Student: The target is urease accessory protein UreE from Neisseriales: MIITKICGNLTNTQLRANLDLDYIELEWFELNKRVMRKTTRNNLELGINISENGFSFNDQDILFDDGVKAIIVKVIPAKCIAISPASKSELAVVCYELGNRHAPLFIDENNPDCLLVPFDQPMLVLLKKILANVEVVDARLVKPLTAQKNISHEHHHH

The starting minibinder is: GLSEEEEYEFFQEFFEASIELAEDAGGDEAIRKKLWDIFFDFLEAFEDNGFDDESFEEFFERLEEVLEDASDEFKEAFEKLLSKFL

Backbone model:
């Protein structure tokens, strides 16, 4: 089965009752890929081949719906650094340091006061030096703070 | 010439048409699976790094190898498809 477009998203689209739900699991760094091979939770071979420039998946995207079966995107947790700034000054320093390093930055879906960055050992060392509240967690990276996550929508070979 | 994005979309269309042809050519699953992997390997590399001559040469060599194992009917149909895209 080849997927060439998204049917909708569960946050704003109703599915029919009693559909057989299947899933593909995506890592956060796969969300901006238009071409990939996946096996669903029900062991269906799925090819993604989306032509839209600048395309990015969202959590709960509906890939397929024939009224009997639906295939849904699920973003899986990743190892990341959780940051809970104690002040505006700490927040400013964190954003400056992460921005200067071009680190992808996310808001925790369950706590809007918590920032998440994908795990990197040198980054952890840096952040522990400058912040009081830093820990390593597994979390879903589904709410990006910046648009830099979408940079793959524009490639130039010329 | 085409922009990099237009070239990418061209190969995406060529992939979809090639898989559809392999499914219609009497359900030759072995050819379909080989085409599936060849096209995905190329398109993933193109998405990650942009077009490059080495990746295209490898793609074309693998494609020719698949066609050597295919029926004469499939080869003829695929050559007509190829002329439409190239």
């Amino acid at each position: 089965m080849i997927i060439t477009k998204i049917c909708g998203n569960l946050t704003n689209t109703q599915l029919r009752a009693n559909l057989d739900l299947d899933y593909i699991e995506l890592e956060w760094f796969e969300l901006n890929k238009r071409v990939m091979r996946k096996t669903t939770r029900n062991n269906l071979e799925l090819g993604i081949n989306i032509s839209e420039n600048g395309f990015s998946f969202n959590d709960q995207d509906i890939l397929f719906d024939d009224g009997v079966k639906a295939i849904i995107v699920k973003v899986i947790p990743a190892k990341c650094i959780a940051i809970s700034p104690a002040s505006k000054s700490e927040l400013a320093v964190v954003c400056y340091e992460l921005g200067n390093r071009h680190a992808p930055l996310f808001i925790d879906e369950n706590n809007p006061d918590c920032l998440l960055v994908p795990f990197d050992q040198p980054m952890l060392v840096l952040l522990k030096k400058i912040l009081a509240n830093v820990e390593v967690v597994d979390a879903r990276l589904v709410k990006p703070l910046t648009a830099q996550k979408n940079i793959s929508h524009e490639h130039h070979h010329h | 010439g085409l922009s990099e994005e237009e070239e990418y979309e061209f190969f995406q269309e060529f992939f979809e048409a090639s898989i559809e042809l392999a499914e219609d050519a009497g359900g030759d699953e072995a050819i379909r699976k080989k085409l599936w992997d060849i096209f995905f390997d190329f398109l993933e590399a193109f998405e990650d790094n942009g077009f490059d001559d080495e990746s295209f040469e490898e793609f074309f060599e693998r494609l020719e190898e698949v066609l050597e194992d295919a029926s004469d009917e499939f080869k003829e149909a695929f050559e007509k498809l190829l002329s439409k895209f190239l």

Tutor: The structures here are models, so every effect on binding is computed rather than measured.

Student: What happens with E4I, E5Q, R32E and E44D? Binder Glu4 hydrogen-bonds to the target's His156 backbone, while Glu5, Arg32 and Glu44 form salt bridges with target Arg34, Glu45 and Arg37, respectively.

Tutor: The combination is predicted to be severely damaging, and no reliable pose emerges. Lost charge pairing may contribute, especially if the new Glu32 repels target Glu45.

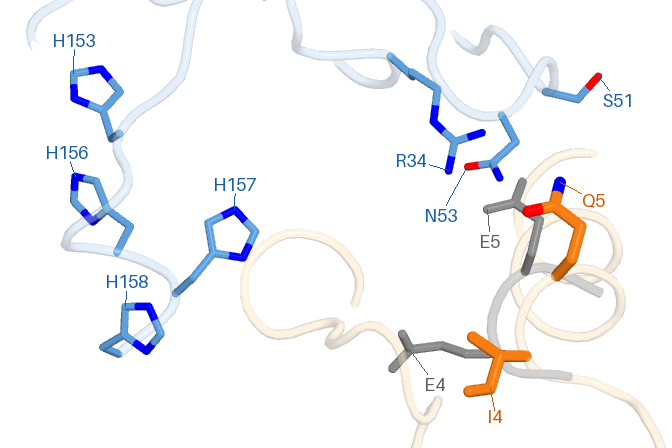
E5Q and E4I near target Arg34, Asn53 and His156, with old side chains gray, new ones orange and target residues blue. The close-ups each come from a single predicted structure, whose polar contacts are dashed; the text follows the consensus of the predictions, so the two can differ.

Student: Next come S3M, E5Y, E47D and F51M. Binder Glu5 and Glu47 both pair with target Arg34, and Glu47 also hydrogen-bonds to the backbone of target Arg34 and Val35. Ser3 and Phe51 make no lasting contact.

Tutor: These are predicted to be tolerated, with no real gain, so the parent stays. The pose shifts, and Tyr5 rests against target Ser51. Asp47 loses the backbone bonds but keeps the salt bridge, and new contacts may offset the losses.

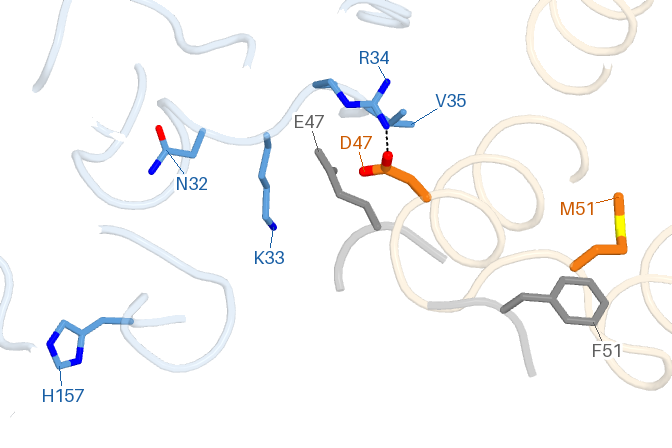
E47D and F51M, with target Lys33, Arg34 and Val35.

Student: And Y8H, E9M, E44K and D48Q? Binder Tyr8 lies against target Arg34 and Val35, Glu44 pairs with target Arg37, and Glu9 and Asp48 only graze the target.

Tutor: That is a much poorer predicted binder, with no dependable placement. Lys44 would bring a positive charge toward target Arg37, one plausible cause.

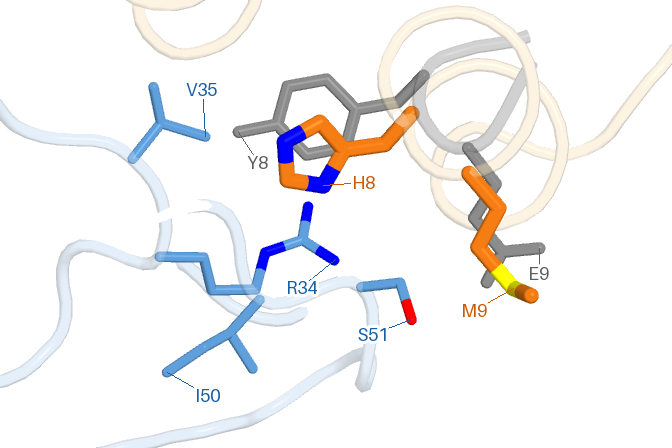
Y8H and E9M overlaid on the parent's pose, beside target Arg34, Val35 and Ser51.

Student: What about E16N and I19F? Binder Glu16 hydrogen-bonds to target Asn49, and Ile19 touches target Ile2.

Tutor: Both together are predicted to be tolerated, leaving the parent in place. Asn16 keeps the hydrogen bond and Phe19 the hydrophobic contact, so each seems to do its predecessor's job.

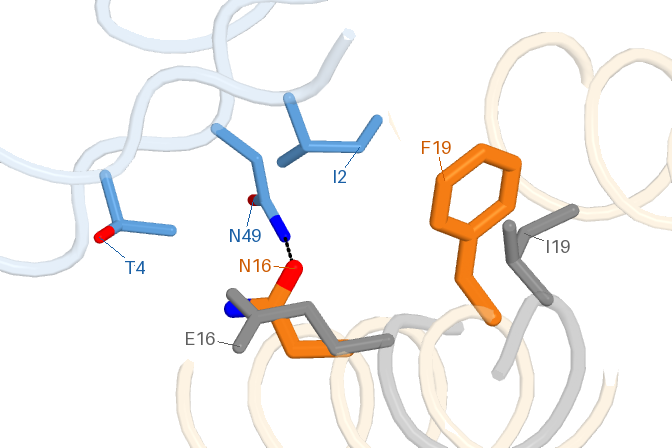
E16N and I19F beside target Ile2, Thr4 and Asn49.

Student: Consider F15L, D41E and E47R. Binder Phe15 covers target Ile2 and Asn49, while Asp41 and Glu47 pair with target Arg37 and Arg34.

Tutor: This variant is a poorer predicted binder, and its pose is uncertain. Arg47 may repel target Arg34, and leucine may cover less surface than the ring.

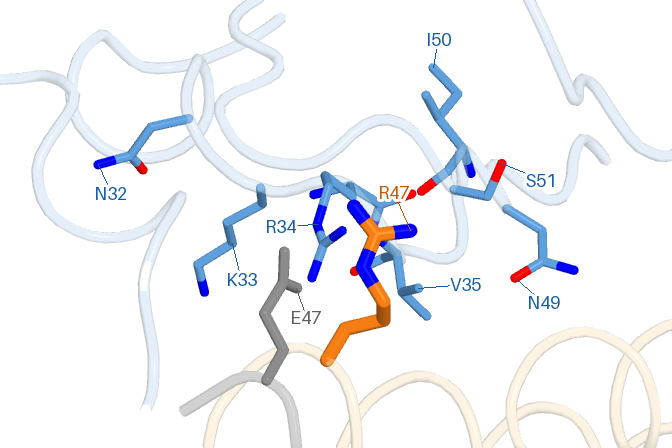
E47R overlaid on the parent's pose, near target Lys33, Arg34 and Val35.

Student: How do Q12S and D41H fare? Binder Gln12 hydrogen-bonds to target Asn49 and the Ile50 backbone, and Asp41 pairs with target Arg37.

Tutor: They are predicted to be very damaging, and the model cannot place the binder reliably. Serine may fill too little space, while histidine gives up the negative charge.

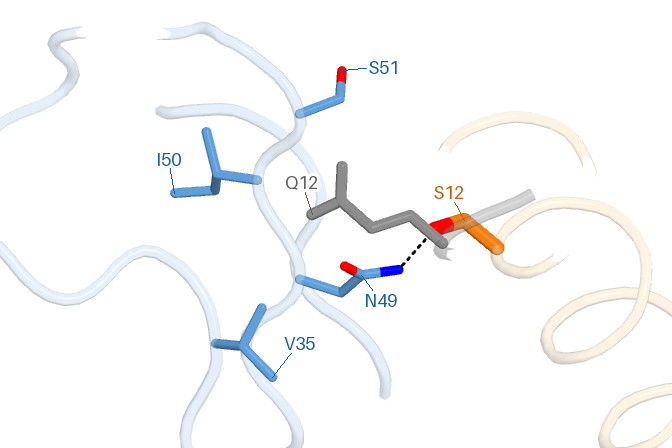
Q12S beside target Asn49, Ile50 and Ser51.

Student: Now take E4Y, D37W, F40E and D48L. Binder Phe40 sits against target Val35, Met36, Arg37, Gly47 and Ile48. Asp37 pairs with target Arg37, Glu4 contacts target His156, and Asp48 is peripheral.

Tutor: The result is a far poorer predicted binder, without a trustworthy pose. Burying a charge on that largely nonpolar patch is probably costly, though a salt bridge is removed too.

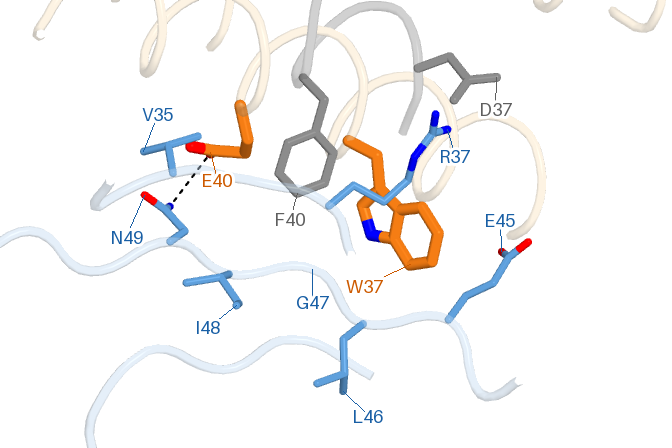
F40E and D37W near target Val35, Arg37, Gly47 and Ile48.

Student: What of S3A, Y8W, Q12M and F40L? Binder Ser3 has no steady partner, Tyr8 and Phe40 both touch target Val35, and Gln12 bonds to target Asn49.

Tutor: This set is predicted to be highly damaging, and its docking is unresolved. Leucine may be unable to replace the flat ring at 40, or tryptophan may crowd position 8.

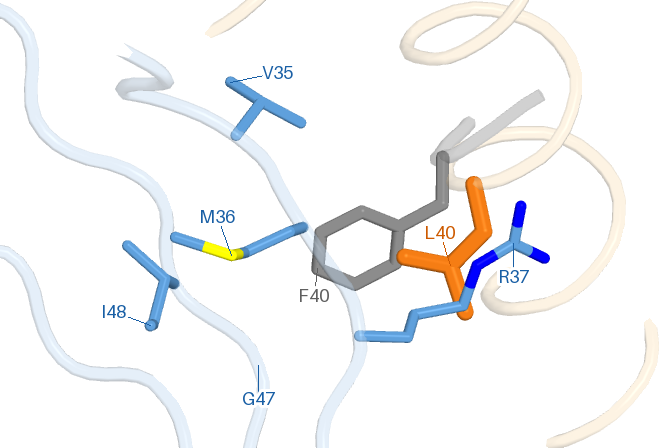
F40L overlaid on the parent's pose, against target Val35, Met36 and Gly47.

Student: And Y8W, E16L, L43E and E44D? Binder Tyr8, Leu43 and Glu44 gather around target Val35, and Glu16 bonds to target Asn49.

Tutor: They give a much poorer predicted binder, with no settled pose. Glu43 would put a charge against the target's valine, and Leu16 has no side-chain group for hydrogen bonding. Either could matter.

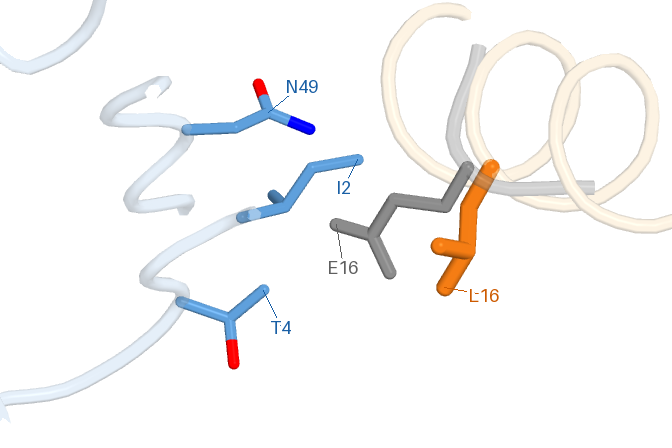
E16L overlaid on the parent's pose, near target Ile2, Thr4 and Asn49.

Student: Then there are E7L and E47Q. Binder Glu7 just brushes target His157. Glu47 pairs with target Arg34 and bonds to the backbone of target Arg34 and Val35.

Tutor: The pair is predicted to be strongly advantageous and becomes the parent. Gln47 loses the salt bridge, keeps those backbone bonds and lies against target Lys33, while Leu7 has no steady contact. An amide can both donate and accept hydrogen bonds, which may suit exposed backbone better than a carboxylate, but the two changes cannot be separated.

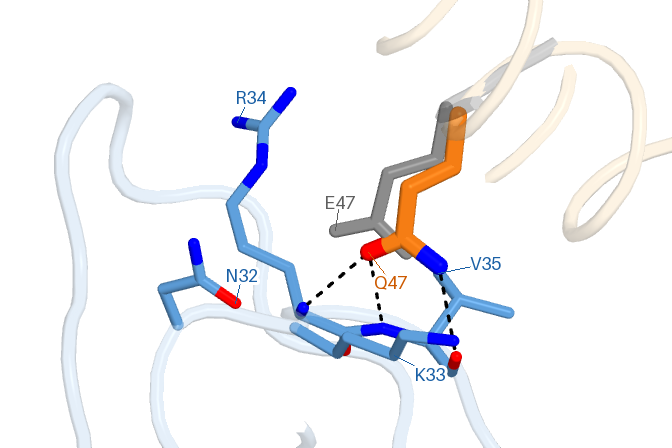
E47Q beside target Lys33, Arg34 and Val35.

Student: What do Y8F, Q12V, E13D and W36Y do? Binder Tyr8 touches target Arg34 and Val35, Gln12 bonds to target Asn49 and Ile50, and Glu13 has no regular partner. Trp36 rests on target Ile2, Arg37, Leu46 and Gly47.

Tutor: They make a better predicted binder, and all carry forward. Phe8 keeps its packing, so the hydroxyl seems dispensable. Val12 packs against target Asn49 and still bonds to it through its own backbone. Asp13 bonds to target Ser51 and Tyr36 to the target's Gly47 backbone, perhaps helping, although binder Glu16 loses its bond to Asn49.

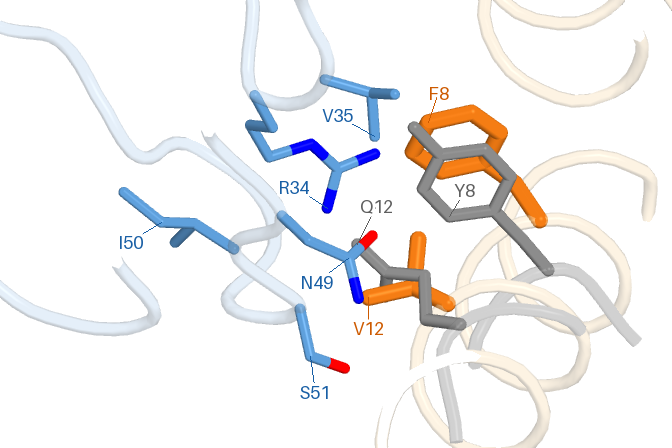
Q12V and Y8F near target Arg34, Val35, Asn49 and Ser51.

Student: How about E9D, F10I and E16N? Binder Glu9 skims target Arg34, Ser51 and Asn53, Phe10 makes no stable contact, and Glu16 now leans on target Thr4.

Tutor: This trio is predicted to be advantageous and forms the new parent. Asp9 pairs with target Arg34, and Asn16 restores the bond to target Asn49. Shorter polar side chains may fit here, though E16N brought no gain earlier alongside I19F.

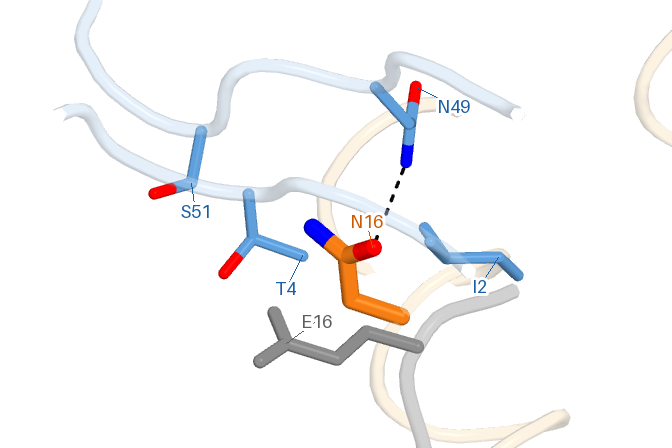
E16N near target Thr4, Asn49 and Ser51.

Student: Next are D9Q, L35F, F60L and K84E. Only binder Asp9 steadily touches the target, at Arg34 and Asn53.

Tutor: The variant is a better predicted binder and takes over as parent. Gln9 trades the salt bridge for hydrogen bonds to target Arg34 and the Ser51 backbone. Binder Lys33 now pairs with target Glu45 and Phe40 reaches target Ile2, while Tyr36 loses its backbone bond. Glutamine's reach may help, but the other changes could act through the binder's fold.

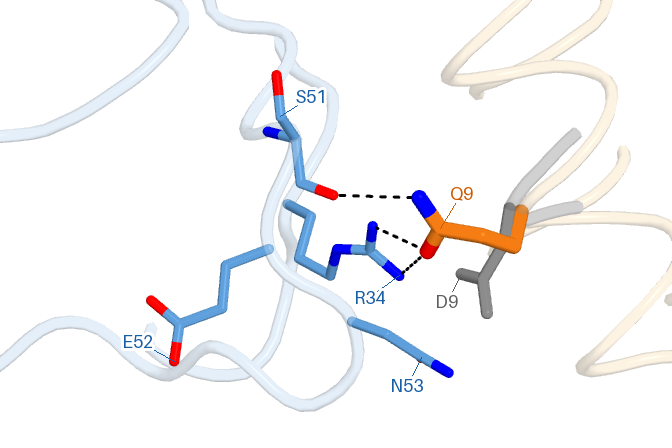
D9Q among target Arg34, Ser51 and Asn53.

Student: And Y36E, F40L and L43V? Binder Tyr36 touches target Ile2, Leu43 touches target Val35, and Phe40 spans both.

Tutor: These are predicted to be severely damaging, leaving no credible pose. All three shrink the side chains, which probably undermines the hydrophobic contact.

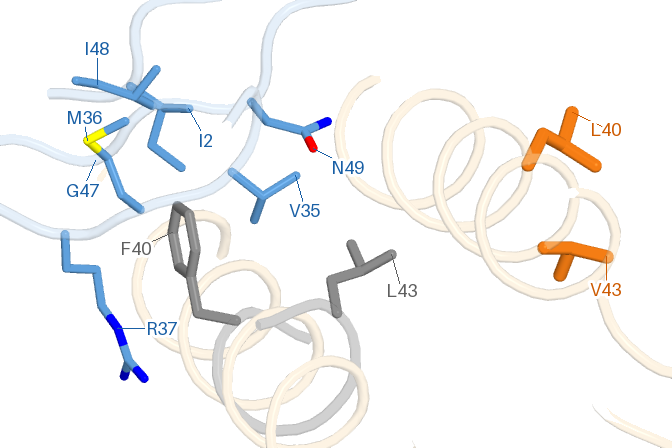
F40L and L43V overlaid on the parent's pose, near target Ile2, Val35 and Ile48.

Student: What about D13E, F15V, Y36N and F40Y? Binder Asp13 grazes target Ser51, Phe15 lies on target Asn49, and Tyr36 and Phe40 share target Ile2.

Tutor: That is a far poorer predicted binder, and its position is unclear. A hydroxyl may not fit at 40, but losing the rings at 15 and 36 could also explain it.

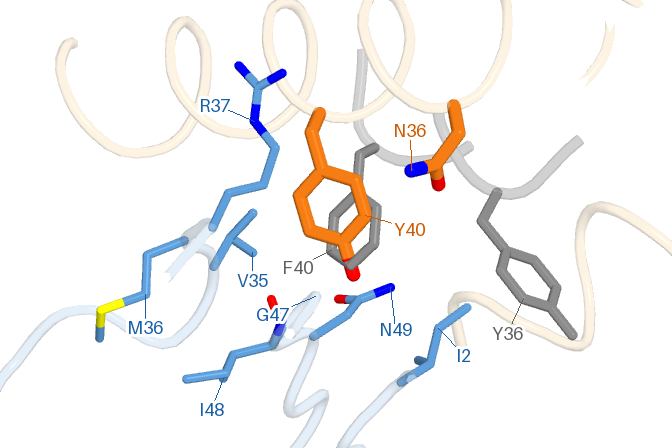
F40Y and Y36N near target Ile2, Arg37 and Gly47.

Student: Take V12E, N16W, K33H and F40E. Binder Val12 and Asn16 bond to target Asn49, Lys33 pairs with target Glu45, and Phe40 covers the nonpolar patch.

Tutor: The set is predicted to be very damaging, with no reliable docking. It may suffer from burying acids at 12 and 40, or from crowding by Trp16.

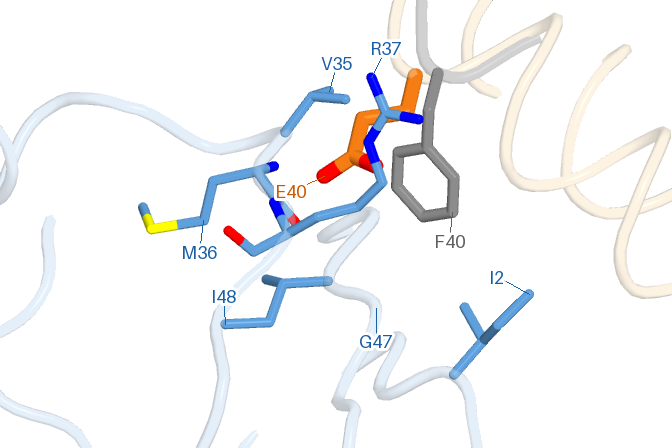
F40E overlaid on the parent's pose, beside target Ile2, Val35 and Ile48.

Student: How do F15Y, I19L, D41N and L43I compare? Those binder positions contact target Asn49, Ile2, Arg37 and Val35, respectively.

Tutor: Conservative as they look, they yield a much poorer predicted binder with an uncertain pose. Asn41 cannot form the salt bridge, and the others may disturb a close fit, but the contacts do not identify a cause.

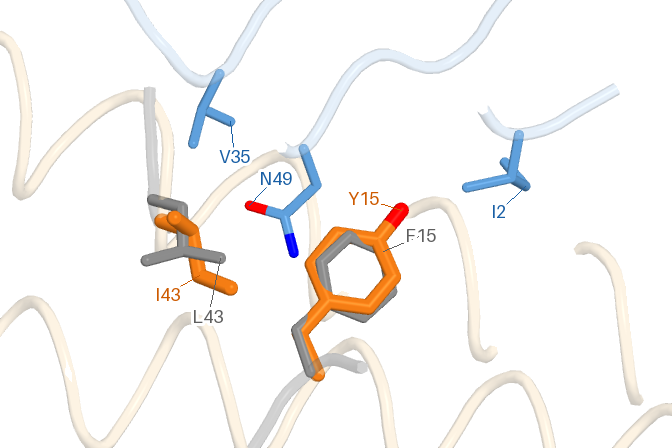
F15Y and L43I near target Ile2, Val35 and Asn49.

Student: And F15Y, F40R, D41I and E44S? Binder Phe15 touches target Asn49, while Phe40, Asp41 and Glu44 all meet target Arg37.

Tutor: This is predicted to be highly damaging, and no convincing pose appears. Target Arg37 would lose acidic partners and gain a positive neighbor, a likely mismatch.

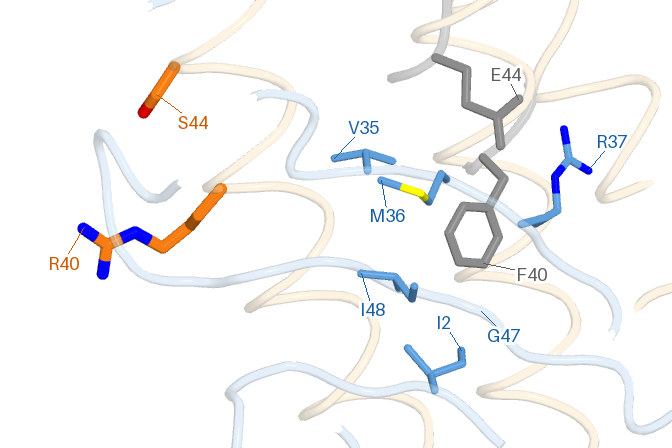
F40R and E44S overlaid on the parent's pose, near target Val35, Met36 and Arg37.

Student: Which design is best overall?

Tutor: The one carrying E7L, Y8F, E9Q, F10I, Q12V, E13D, E16N, L35F, W36Y, E47Q, F60L and K84E. It is a far better predicted binder than the start, with a confidently modeled interface: GLSEEELFQIFVDFFNASIELAEDAGGDEAIRKKFYDIFFDFLEAFQDNGFDDESFEEFLERLEEVLEDASDEFKEAFEKLLSEFL

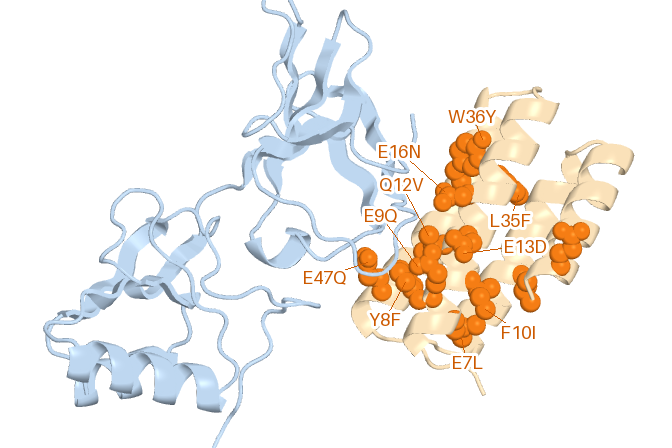
The final complex, with the target pale blue, the binder pale orange and side chains that differ from the start as orange spheres.

Student: So what does this target want from a binder?

Tutor: The predictions favor a hydrophobic center, with binder Phe40 across target Ile2, Val35, Met36, Arg37, Gly47 and Ile48. Binder Phe8 and Leu43 flank target Val35, Ile19 and Tyr36 cover target Ile2, and Val12 and Phe15 meet target Asn49.

Around that center they favor neutral amides: binder Gln47 for the target's Arg34 and Val35 backbone, Gln9 for target Arg34 and Ser51, and Asn16 for target Asn49 and Ser51. Acids at binder 37, 41 and 44 suit target Arg37, while binder Lys33 pairs with target Glu45 and Asp48 with target Lys33.

They disfavor replacing Phe40 or Phe15, putting charges on the nonpolar patch, stripping acids from around target Arg37, and facing the target's arginines with positive residues. Since changes always come in groups, each single-position preference remains an inference.